Side-chain replacements in a minibinder against an ASCH domain

A binder at this site had to cover nonpolar side chains spread over a helix and neighboring strands, while accommodating the charged and polar groups around them. The target was an ASCH domain-containing protein from the Bacteroidota/Chlorobiota group, and the binder was a helical protein of 77 residues. All structures and outcomes here were computed, not measured in an assay.

Target sequence: METLDFETNWNGGKLNMDCFTTFRLHNPKKYAVGNSLIISLKGTPIKEAIIMQIKKVKLSEVNEFMAHIDTGYNREEFAKIVKKMYKNIENIENQDFDFMLLKTTRKIPTLFEKD

Starting binder: MSVLRLFDGIPRLNPDTPIEEVRRVLKRRLNAQGEEELEQEAARELLEVWLTSSDIAEFLRRAKELYDKYKEKEAAQ

A model of the two together, with the target as the first chain:
């Protein structure tokens, strides 16, 4: 089971929701409908999720609706974030990305409320 | 708890409502949804409507259609 890492709990805590999105460079070996992933926030596993849907898109195809729900930012700021994340990739506008809808399958106990 | 509470706040929105405000209403409802299977299904479908809509008017129209769908589903149980 592979891990999907997050540095930030975007959109005011999207990782707290049962269903949530993520936007990653196309990787059909890691990202396929039905694959389970360990969701990690700042290096700490918080839950497991299953990929429900994948839309293969280019950065130019991200609209305001996708950007807002995924990050809490508008489309322009979303694009800046992605370009910074993948600054080593030439011609980022032509790269394929996986826009994914995930559903939480198992919460990983903090054993139990370390906070 | 009624699955229809997922849609609370959405009827007050109109096509001129800023997308950030519509998103905040939607997110508040998605965070408050229960763990019942019907509620989880409705929440996922509502999020899919958001992801596939091109403007606020389309989202609100389709969200109402979804509300009506789940109103009938709940009444049939």

Each step was compared with the parent, the best design up to that point.

1. When Q to K at position 33 was applied, predicted binding weakened. This binder loop residue had only grazed target D18. Lysine might have paired with that carboxylate, but the variant had no reliable pose, and the contacts left the loss unexplained.

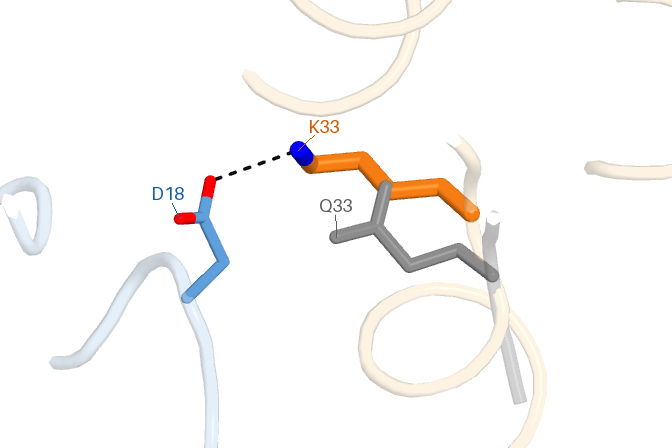
Q to K at position 33 near target D18, with the old side chain gray, the new one orange and target residues blue. These views use one predicted model apiece and draw its polar contacts as dashes; a bond that most other predictions lack is treated as absent in the text.

2. Our calculations indicated that I to M at position 19, with E to D at position 48, disfavored complex formation. In the parent, I19 of helix 2 lay against target E64, F65 and H68, and E48 of helix 3 hydrogen-bonded to target Q53. No dependable pose emerged. Either methionine's flexibility or aspartate's shorter reach could have been responsible.

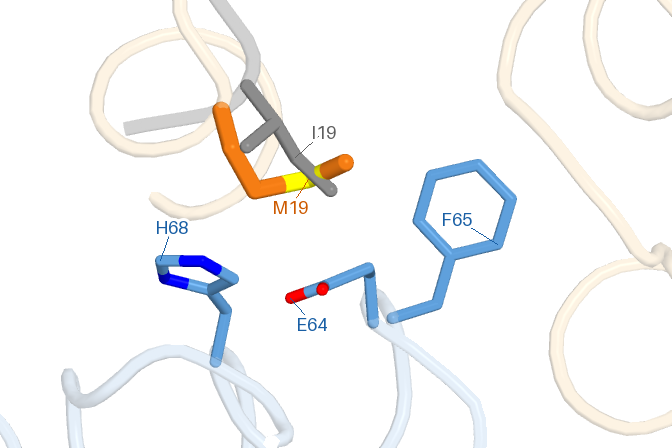
I to M at position 19, with target E64, F65 and H68.

3. For L to I at position 47, predicted binding moved sharply downward. L47 projected from helix 3 onto target C19, I69 and L101. The isomer could not be placed with confidence, suggesting that shape mattered: isoleucine branches nearer the backbone and also suits helices less well.

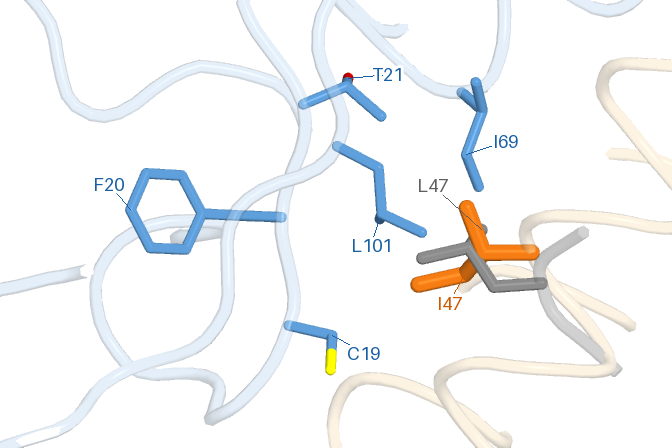
L to I at position 47, with target C19, T21, I69 and L101.

4. With N to S at position 31 and L to F at position 47, the complex was expected to weaken. N31 in helix 2 had rested on target M17, and L47 on the nonpolar patch around L101. One side chain shrank as the other grew, and without a trustworthy pose neither could be singled out.

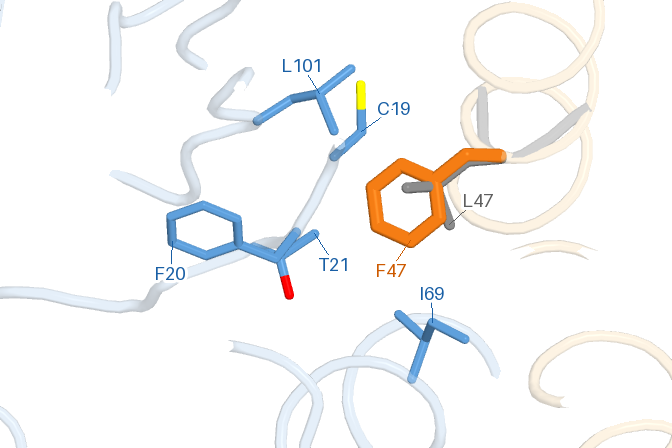
L to F at position 47, laid onto the parent's pose, with target C19, T21, I69 and L101.

5. The calculations indicated that I to T at position 19, with K to R at position 27, strongly disfavored association. K27 in helix 2 had hydrogen-bonded to the backbone of target N11 and G12. Arginine kept the charge but changed the donor geometry, while threonine offered target F65 less nonpolar surface. The pose was uncertain, and either change may have contributed.

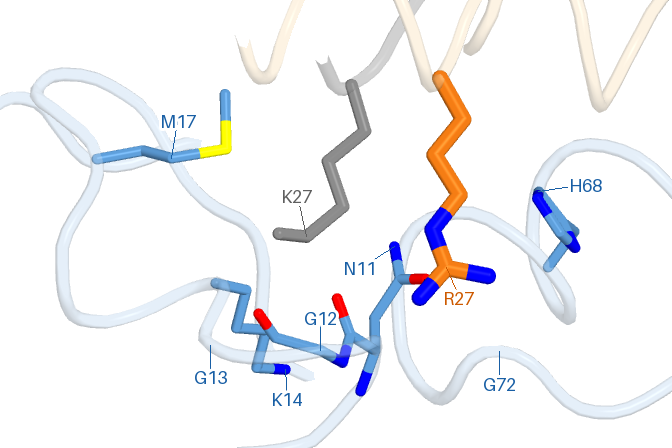
K to R at position 27, with target N11, G12, M17 and H68.

6. After I to F at position 56, predicted affinity fell steeply. I56 in helix 4 had packed against target F65. Although aromatic rings can pair favorably, no convincing pose resulted, perhaps because the larger side chain did not fit there.

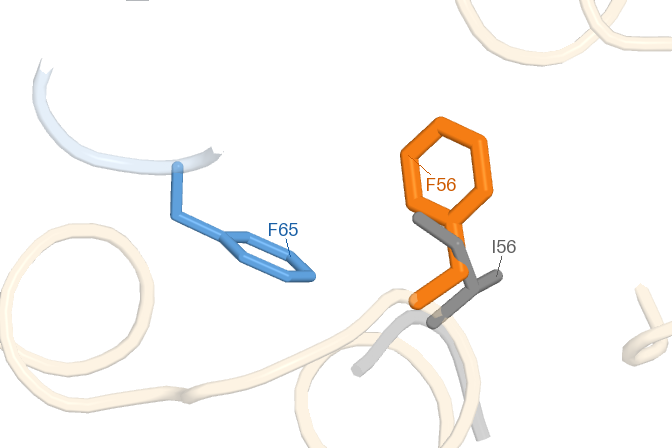
I to F at position 56, laid onto the parent's pose, with target F65.

7. When W to I at position 50 and F to K at position 59 were applied, modelled binding became much weaker, with no reliable pose. W50 in helix 3 had covered target F65 and I69 and hydrogen-bonded to the F65 backbone, a bond that an isoleucine side chain cannot make. F59 in helix 4 barely reached target F65, but a charge there might have disturbed the binder's fold.

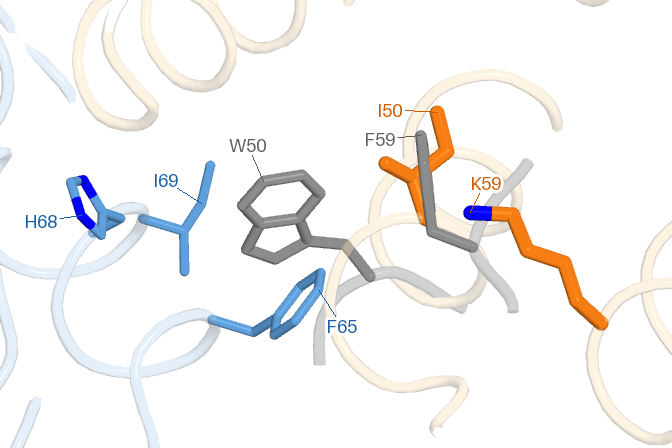
W to I at position 50 and F to K at position 59, laid onto the parent's pose, with target F65, H68 and I69.

8. Our calculations indicated that E to D at position 35 greatly favored complex formation, and this variant became the parent. Neither residue made steady contact with the target, and binder K27 lost its packing on target G12, so the contacts did not explain the gain. The shorter side chain may have favored a useful conformation of its loop.

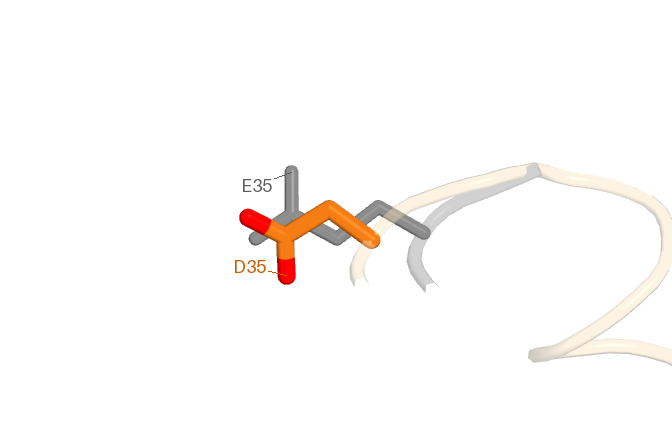
E to D at position 35, with no target residue near enough to be drawn.

9. For I to K at position 19, with S to P at position 53, the predicted direction was steeply downward. Lysine put a charge where isoleucine had met target E64, F65 and H68. Proline constrained a binder loop that had skimmed target N63 and F65. Either could have cost the variant a well-defined pose.

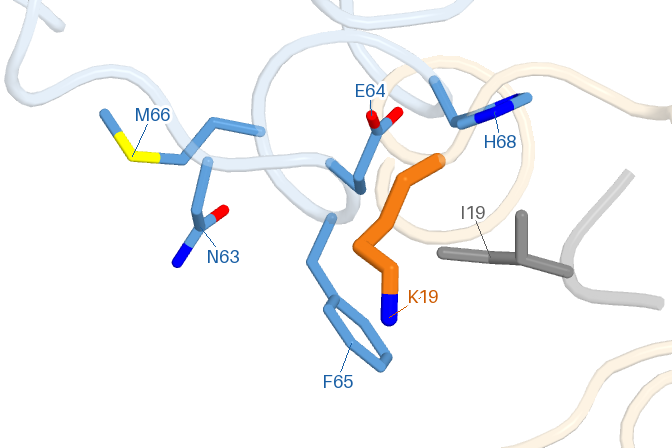
I to K at position 19, laid onto the parent's pose, with target E64, F65 and H68.

10. With E to K at position 20, binding was expected to persist essentially unchanged, and the parent was retained. Both residues only brushed target H68 from helix 2. Tolerance of a charge reversal suggested that this position contributed little electrostatically.

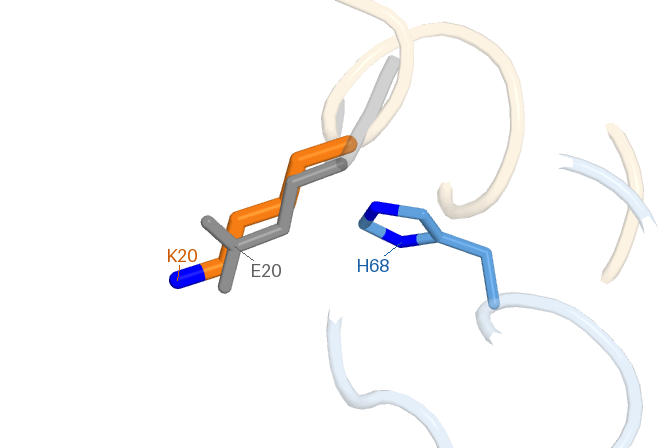
E to K at position 20, with target H68.

11. The calculations indicated that L to F at position 30, with D to V at position 55, strongly disfavored the complex. L30 in helix 2 had packed on target M17, while loop residue D55 lay at the fringe of target F65. No credible pose showed whether the bulkier ring or the loss of a polar loop residue mattered more.

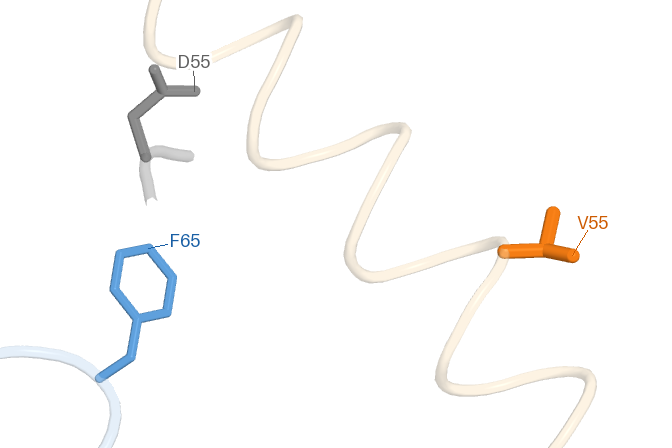
D to V at position 55, laid onto the parent's pose, with target F65.

12. After L to A at position 47, predicted binding dropped sharply and the pose became uncertain. A methyl group probably could not span the distance to target C19, I69 and L101. Together with step 3, this suggested a need for both reach and suitable shape.

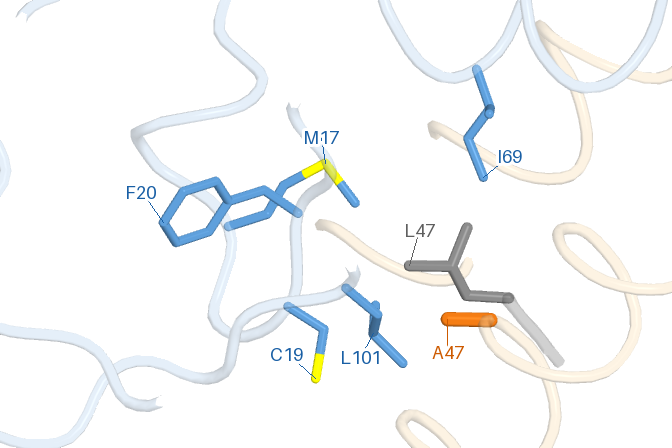
L to A at position 47, with target C19, I69 and L101.

13. When L to I at position 30 was applied, modelled binding weakened greatly. L30 had leaned on target M17, and the variant gave no dependable pose. Branching close to the backbone may have disturbed that contact or the packing of helix 2.

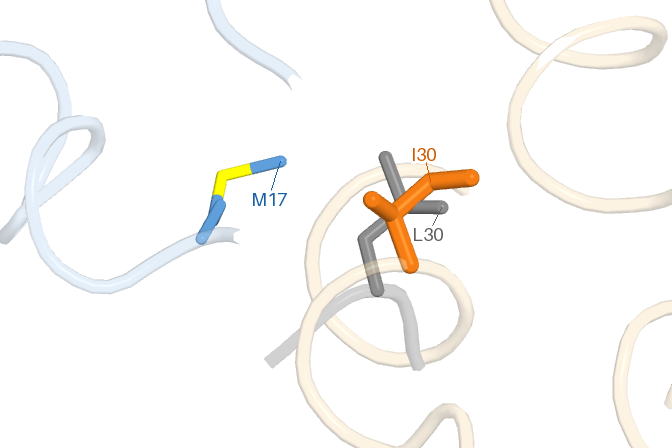
L to I at position 30, with target M17.

14. Our calculations indicated that Q to M at position 33 favored complex formation, and the replacement was carried forward. Where glutamine had grazed target D18, methionine packed on C19 and K103. Its uncharged, flexible chain plausibly suited cysteine and lysine's hydrocarbon stem, as the lysine of step 1 might not have. Binder L26 also gained contact with target I69, and binder N31 reached M17 and the D18 backbone, while binder L30 left M17 and other contacts lapsed.

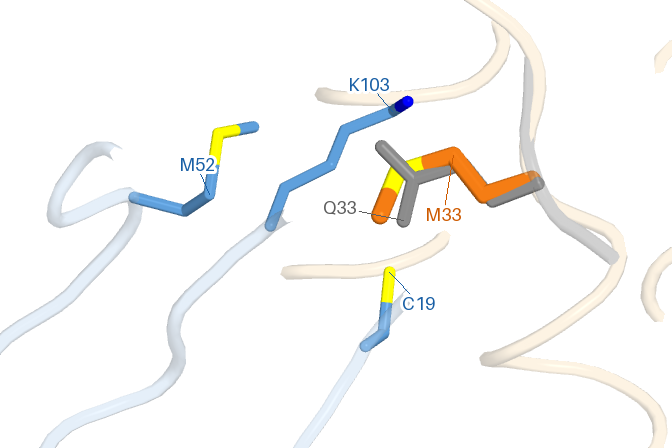
Q to M at position 33, with the old binder laid onto the new pose and target C19, M52 and K103 drawn.

15. For K to Q at position 27, with L to F at position 47, predicted binding moved upward, giving a new parent. Q27 kept contact with target M17 but traded lysine's hydrogen bond to the N11 backbone for one to the C19 backbone. L47 had by then packed only on target L101, whereas F47 also covered T21, I69 and F99. Binder R44 gained a hydrogen bond to the target M52 backbone. The ring appeared to fill the patch well, but neither replacement was tested alone, and F47 had accompanied a loss in step 4, with a different partner and parent.

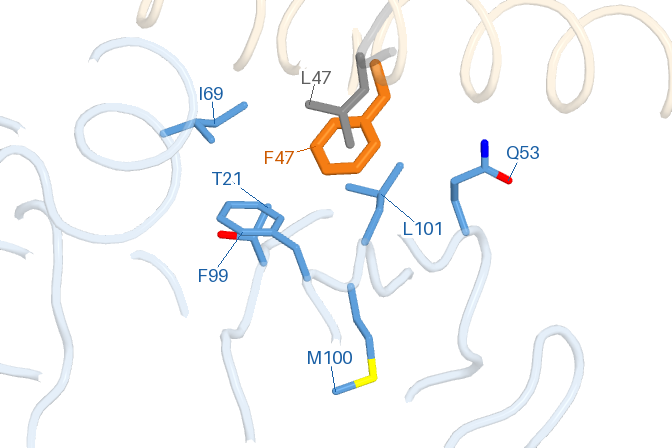
L to F at position 47, with target T21, I69, F99 and L101.

16. With R to I at position 23 and N to D at position 31, the complex was expected to weaken. I23 in helix 2 still packed on target H68 and I69 but lacked arginine's hydrogen bond to N11. D31 kept the hydrogen bond to the target C19 backbone and added one to the D18 backbone, although this brought like charges together. Binder E20 also lost contact with target H68. The missing bonds or the repulsion could have explained the decline.

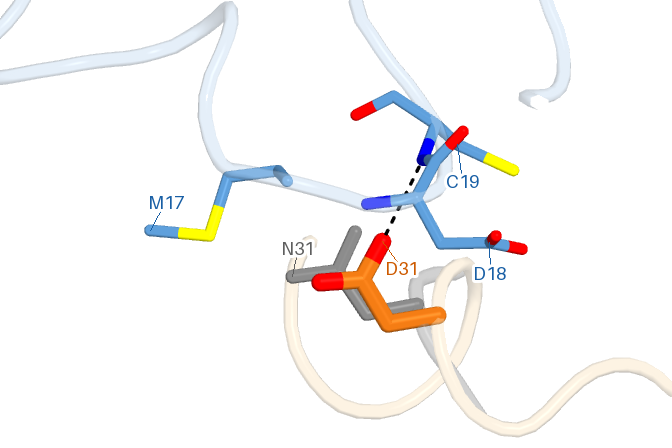
N to D at position 31, with target M17, D18 and C19.

17. The calculations indicated that N to D at position 31, with S to A at position 53, was about neutral toward complex formation, so the parent stayed. D31 again bonded to the target D18 and C19 backbone, and it packed on M17 and D18. A53 settled against target F65, which serine had scarcely touched. This pointed to the loss of R23 as the likelier cause in step 16, although A53 might have masked a cost of D31.

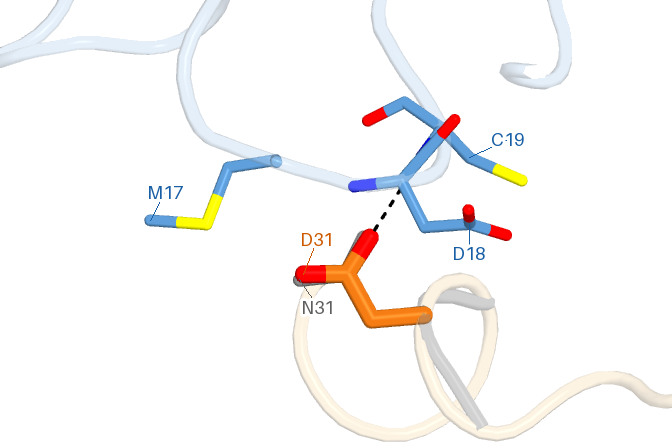
N to D at position 31, with target M17, D18 and C19.

The best design came from step 15 and carried Q27, M33, D35 and F47. Its interface was modelled with confidence, and it was predicted to bind far better than the starting binder.

Final binder: MSVLRLFDGIPRLNPDTPIEEVRRVLQRRLNAMGDEELEQEAARELFEVWLTSSDIAEFLRRAKELYDKYKEKEAAQ

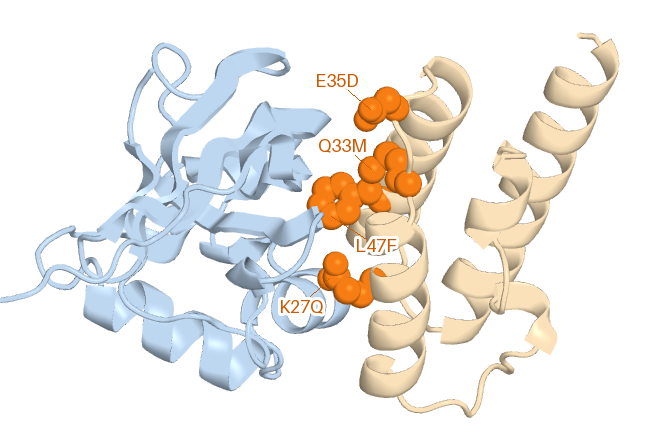
The final complex, with the target pale blue, the binder pale orange and side chains that differ from the start as orange spheres.

The predictions favored a nonpolar center with polar anchors around it. Binder I19, W50 and I56 enclosed target F65, with W50 also bonding to its backbone. Position 47 called for a long hydrophobic side chain facing target I69 and L101: leucine, or phenylalanine in the company of Q27. Beside it, binder L51 covered target M66 and F99, and flexible M33 finally lay on target M52 and K103.

At the rim, the favored design used R23 to hydrogen-bond to target N11, Q27 and N31 to meet the C19 backbone, and R44 to meet the M52 backbone. D35, despite its initial lack of contact, formed a salt bridge with target K103, as E48 did with target K55. Position 20 tolerated either charge when tested. The predictions argued against isoleucine at 30 or 47, alanine at 47, phenylalanine at 56 and lysine at 33, and, less certainly because they were changed only in pairs, against replacing I19, R23 or W50.